The binder, an antibody Fv, covered a patch on a bacterial four helix bundle protein where two loops and the ends of their flanking helices lie together. This surface mixes small side chains and prolines with glutamates and a lysine.

Target sequence: MMASVSSYRDLKVWQLGVKLSLAVYEATRAFPAEERFGLTSQLRRCAVSVPSNIAEGNARESTKDYLRHLSIASGSLAEMETQLIIASQLGFMSPAAVEKLQSMCDEESRMLRSLQQALRKKVDI

Starting binder: VH: QVQLQQWGAGLLKPSETLSLTCAVYGGSLSGHVWSWIRQPPGKGLEWIGEILPDGTTHYNPSLKSRVTMSVDTSKNQFSLKVSSVTAADTAVYFCARNYGGAPGMAVWGKGTTVTVSS VL: QSVLTQPPSASGTPGQRVSISCSGSSSNIGRAVVWWYQQLPGTAPKLLIFHNNKRPSGVPDRFSGSKSGTSASLAISGLRSEDEADYYCAARDSSRRAVVFGTGTKVTVL

All structures and binding effects described here were computed, and none was measured. The prefixes H: and L: mark the binder's heavy and light chains, and unprefixed residues belong to the target. Numbering is sequential along each chain, not by an antibody scheme. Each trial was built on the baseline, the best design up to that point.

## Trial 1: H:A102→Y/H:P103→R

With H:A102→Y/H:P103→R engineered into CDR-H3, the binder was predicted to be a far looser partner. The alanine had only grazed the target, while the proline had rested against G91, M93 and S94. The variant had no reliable placement. Two bulky side chains may have crowded this close approach, though neither was tested alone.

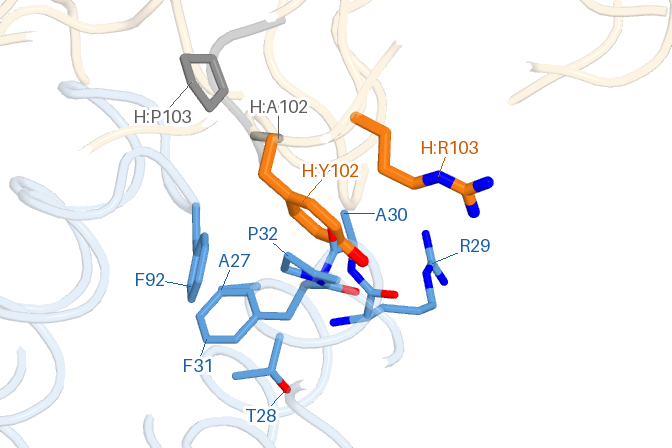
H:A102→Y/H:P103→R overlaid on the baseline's pose near A30, P32 and F92, with old side chains gray, new ones orange and target residues blue. Here and below, any dashes link polar atoms that lie close in one sampled model; the text goes by what most predictions agree on, which may be fewer bonds.

## Trial 2: H:H32→Y/L:V33→Y

Following H:H32→Y/L:V33→Y, in CDR-H1 and CDR-L1, predicted binding was weaker. L:V33 had lain against F92 and shared a backbone hydrogen bond with L90, while H:H32 had brushed R29. The binder now sat differently, with H:Y32 against S114 and L:Y33 just reaching N58. Either replacement could have caused the move.

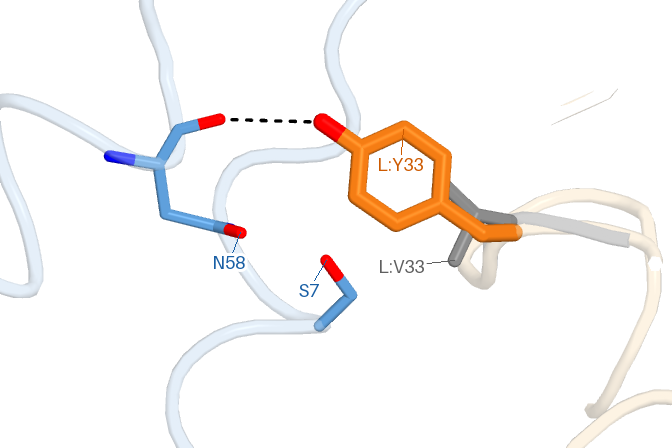
L:V33→Y near S7 and N58, with the baseline overlaid on the variant's pose.

## Trial 3: H:E50→L

Swapping in H:E50→L left a much weaker binder in the prediction. This CDR-H2 glutamate had touched A96 and hydrogen-bonded to both S94 and the A96 backbone. Leucine's side chain cannot accept hydrogen bonds, which probably explained why the binder shifted to a pose where H:L50 merely skimmed A3.

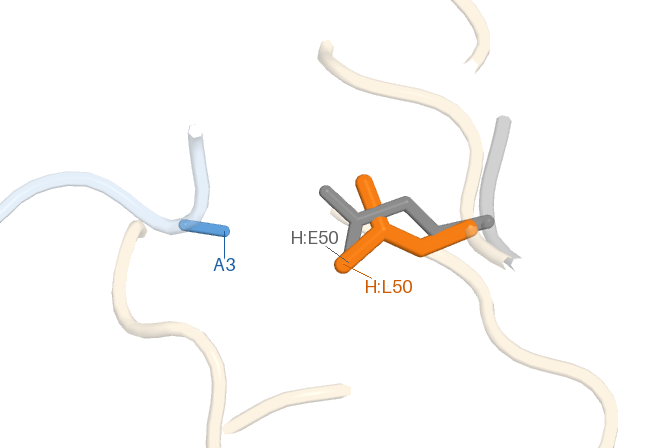
H:E50→L near A3, with the baseline overlaid on the variant's pose.

## Trial 4: H:V33→L

Against the baseline, H:V33→L was predicted to bind far worse. The CDR-H1 valine had sat against S94, and with leucine no dependable pose emerged. Both side chains are nonpolar, so the likely difficulty was leucine's longer reach in a confined space.

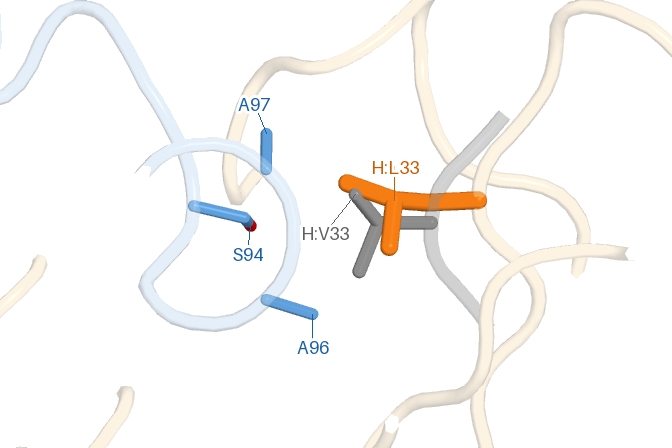
H:V33→L beside S94, A96 and A97.

## Trial 5: H:L52→V

With H:L52→V, predicted binding improved, and this variant became the baseline. The smaller CDR-H2 side chain still met A96 and K100. Elsewhere, the H:G101 backbone gained a hydrogen bond to S94, while H:D54 lost its salt bridge with K100. Trimming the side chain may have let the heavy chain settle better around S94.

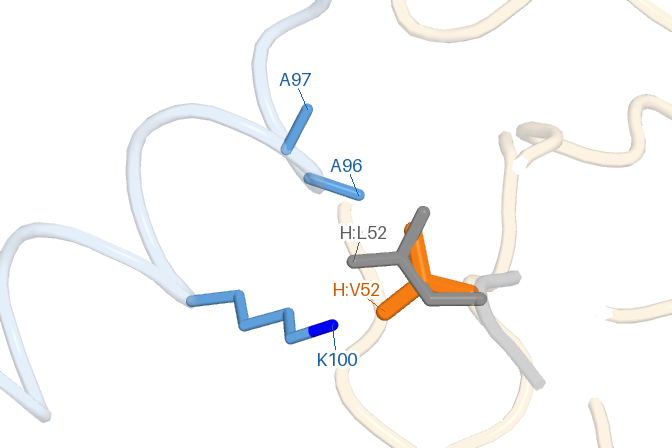
H:L52→V beside A96, A97 and K100.

## Trial 6: H:D54→N

Building H:D54→N into CDR-H2 made the binder a much looser predicted partner. Both side chains lay against K100, and the baseline already lacked the salt bridge, so the contacts did not explain the drop. Asparagine has aspartate's shape without its charge, suggesting that a longer-range attraction to the lysine still mattered.

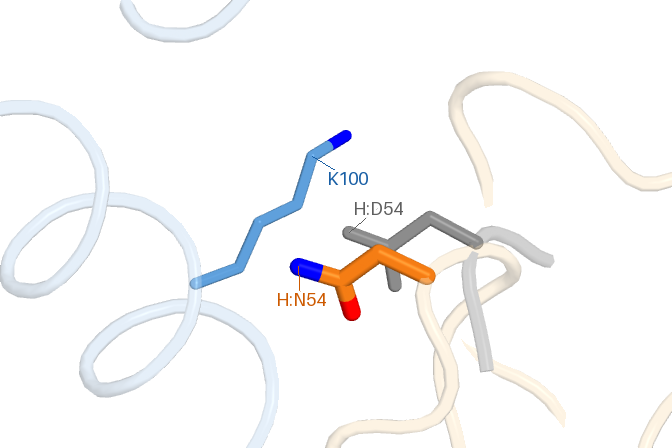
H:D54→N beside K100.

## Trial 7: H:V33→Q/L:K54→H

After H:V33→Q/L:K54→H, the binder was expected to bind far more weakly. H:V33 had contacted S94, and L:K54 in CDR-L2 had formed a salt bridge with E34. The variant could not be placed with confidence. Glutamine is longer than valine and histidine is mostly uncharged, so crowding, a lost charge pair or both may have been responsible.

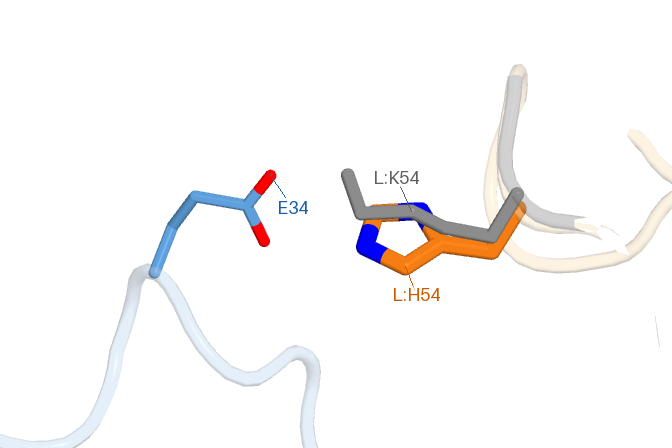
L:K54→H near E34, with the variant overlaid on the baseline's pose.

## Trial 8: H:T56→I

Introducing H:T56→I left predicted affinity about the same, and it was not kept. In CDR-H2, threonine had touched E99, whereas isoleucine also reached A96 and K100. H:D54 regained its salt bridge with K100, but backbone hydrogen bonds from H:G31 to E26 and from H:G101 to S94 disappeared. The gains and losses plausibly cancelled.

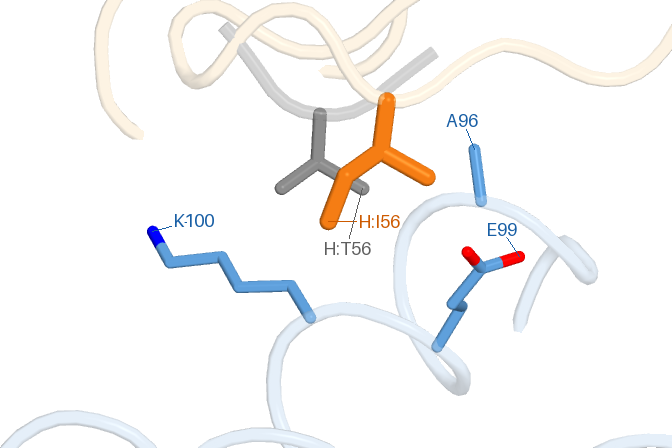
H:T56→I beside A96, E99 and K100.

## Trial 9: H:G101→Y

Compared with the baseline, H:G101→Y was predicted to bind better, and it was carried forward. Glycine had offered only its backbone, hydrogen-bonded to S94. Tyrosine kept the backbone-to-backbone bond, lay against E26, A27 and A97, and hydrogen-bonded to E26 and K100. This CDR-H3 position apparently faced unused space, where a ring could cover small alanines while its hydroxyl reached charged neighbours.

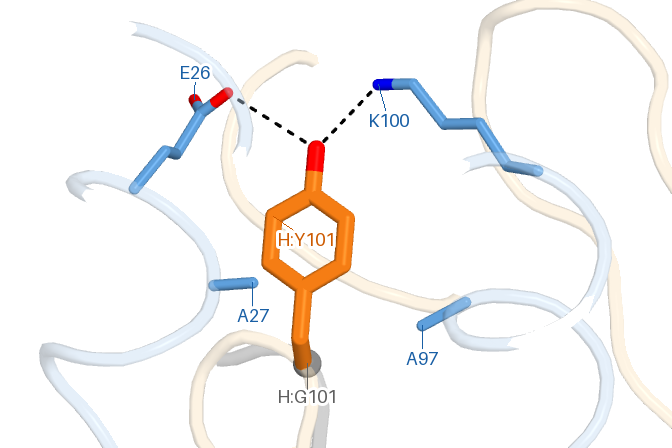
H:G101→Y among E26, A27, A97 and K100.

## Trial 10: H:V52→Y

With H:V52→Y, predicted binding suffered badly. Valine had nestled against A96, but the tyrosine variant found no convincing pose. Since valine had also outperformed leucine, this position seemed to have room for only a compact side chain.

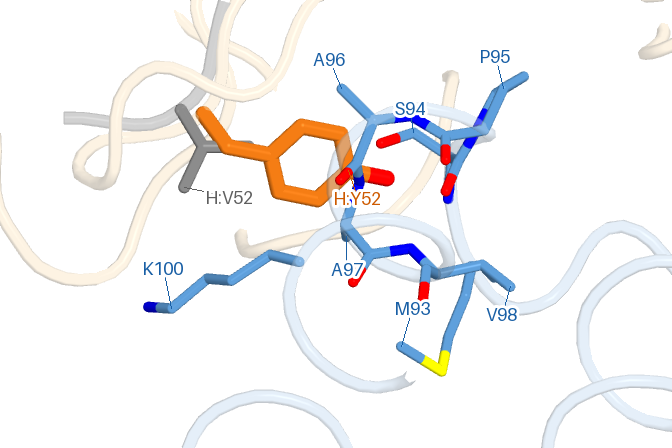
H:V52→Y overlaid on the baseline's pose near S94, A96, A97 and K100.

## Trial 11: H:Y101→F/L:A32→N

Once H:Y101→F/L:A32→N was engineered in, the binder was a looser partner by prediction. Phenylalanine preserved the ring's contacts but lost the hydrogen bonds to E26 and K100. In CDR-L1, where alanine had made only glancing contact, asparagine met L90 and G91 and bonded to the G91 backbone. L:R92 gained a hydrogen bond to the S88 backbone, while L:R31 lost its bond to Q89. The missing hydroxyl was a plausible cause, but its effect was not isolated.

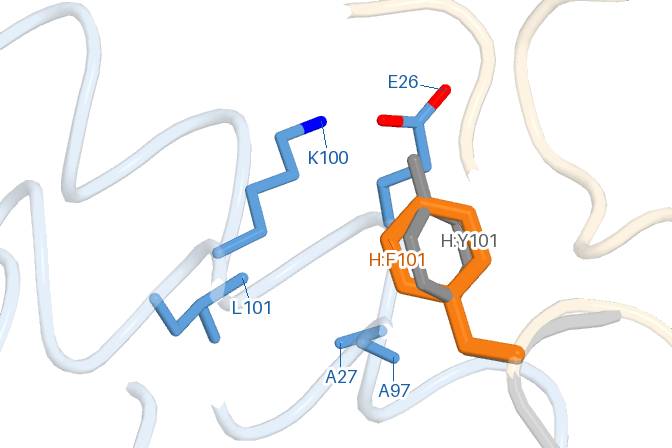
H:Y101→F among E26, A27, A97 and K100.

## Trial 12: H:V33→A/L:R92→F

Following H:V33→A/L:R92→F, computed binding was stronger, and both replacements entered the baseline. Alanine nearly gave up valine's contact with S94, while H:E50 now pressed against S94 and P95, and H:V52 reached A97. In CDR-L3, arginine's hydrogen bond to S88 and contact with G91 gave way to phenylalanine lying on P95. Alanine may have allowed a closer approach, and aromatic rings pair well with proline, but the credit could not be divided.

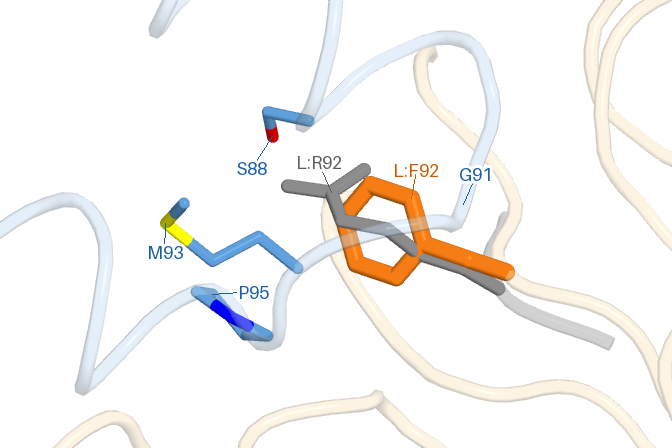
L:R92→F beside S88, G91, M93 and P95.

## Trial 13: L:R97→Y

Swapping in L:R97→Y gave an about equally good predicted binder, so the baseline stood. The CDR-L3 arginine had formed a salt bridge with E99, whereas tyrosine made no lasting contact. That bridge seemed to add little, as often happens when water competes for both charges.

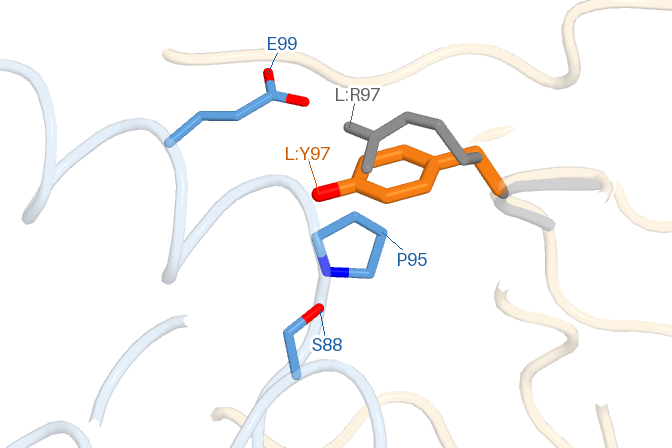
L:R97→Y near S88, P95 and E99.

## Trial 14: L:F92→Y

Relative to the baseline, L:F92→Y was predicted to bind about as well, and phenylalanine stayed. Tyrosine remained on P95 and also touched S88. The ring common to both presumably supplied the useful contact, with the hydroxyl simply tolerated.

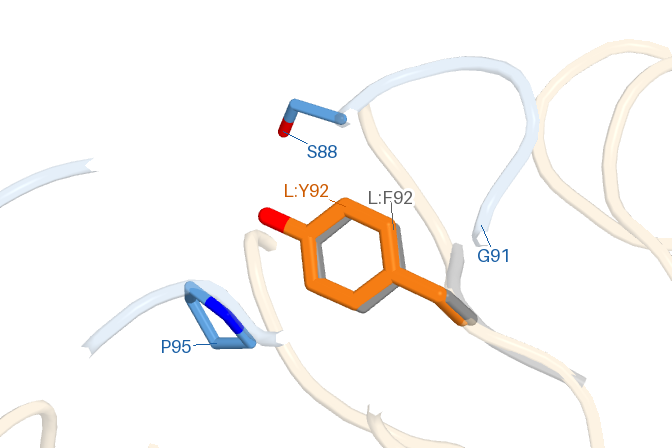
L:F92→Y beside S88, G91 and P95.

## Trial 15: L:S94→N

With L:S94→N, modelled binding was essentially unaffected, and the replacement was set aside. The CDR-L3 serine had scarcely reached Q89, while asparagine leaned on it and hydrogen-bonded to its backbone. The new bond may only have repaid the cost of displacing water.

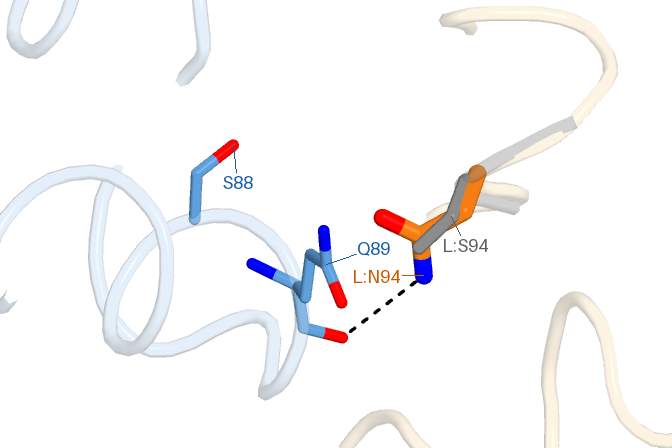
L:S94→N beside S88 and Q89.

## Trial 16: H:H58→F

Engineering H:H58→F into CDR-H2 left the binder a largely unchanged partner in the prediction, and histidine was retained. Phenylalanine still covered P95 and A96 but lost histidine's contact and hydrogen bond with E99. The L:R97 salt bridge to E99 vanished too, again suggesting that this glutamate contributed little.

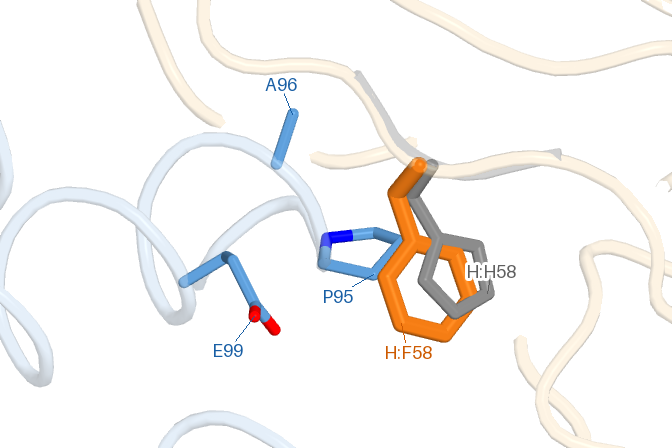
H:H58→F beside P95, A96 and E99.

## Trial 17: L:R31→N

After L:R31→N, the binder was expected to bind about as strongly as before, and the baseline was kept. The CDR-L1 arginine had lain along Q89 and hydrogen-bonded to it, whereas asparagine only brushed Q89 and L90. Meanwhile, H:Y101 recovered a hydrogen bond to E26 that had lapsed in the baseline. Either this compensated, or the Q89 contact was worth little.

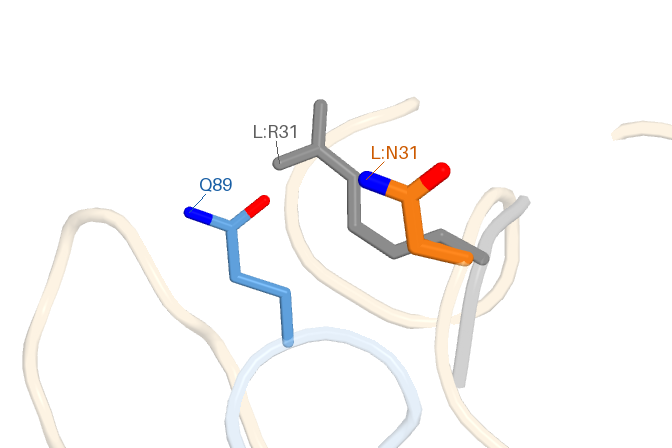
L:R31→N beside Q89.

## What the target wants from a binder

The best design came from trial 12 and carried H:V33→A/H:L52→V/H:G101→Y/L:R92→F. It was predicted to bind far better than the starting binder, with a confidently modelled interface.

Final binder: VH: QVQLQQWGAGLLKPSETLSLTCAVYGGSLSGHAWSWIRQPPGKGLEWIGEIVPDGTTHYNPSLKSRVTMSVDTSKNQFSLKVSSVTAADTAVYFCARNYGYAPGMAVWGKGTTVTVSS VL: QSVLTQPPSASGTPGQRVSISCSGSSSNIGRAVVWWYQQLPGTAPKLLIFHNNKRPSGVPDRFSGSKSGTSASLAISGLRSEDEADYYCAAFDSSRRAVVFGTGTKVTVL

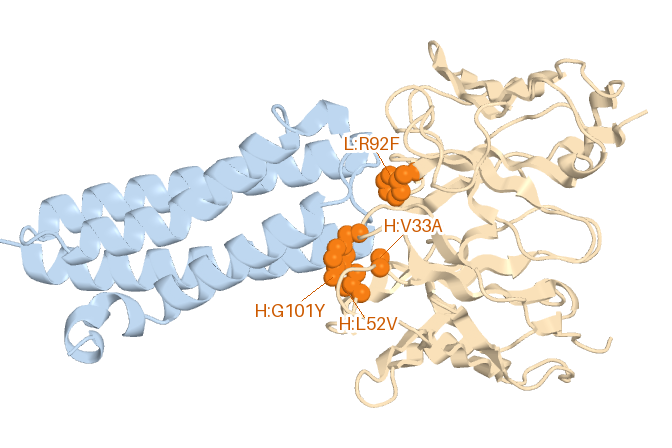
The whole final complex, with the target pale blue, the binder pale orange and side chains that differ from the start as orange spheres.

The predictions favored a close fit around the target's stretch from G91 to A97. They preferred a hydrogen-bonding glutamate at H:50 for S94 and the A96 backbone, compact side chains at H:33 and H:52, and a negative charge at H:54 near K100. Added bulk paid off at H:101, where tyrosine covered E26, A27 and A97, although its hydrogen bonds to E26 and K100 did not persist in the final model. Rings at H:47, H:58 and L:92 surrounded P95, with phenylalanine and tyrosine about equal at L:92.

The predictions argued against enlarging H:33 or H:52, putting leucine at H:50 or neutralizing H:54. Bulky replacements at H:102, H:103 and L:33, and loss of the L:K54 salt bridge, also looked unfavorable, but were tried only in pairs of replacements. Polar contacts with Q89 and E99 could come or go with little predicted effect.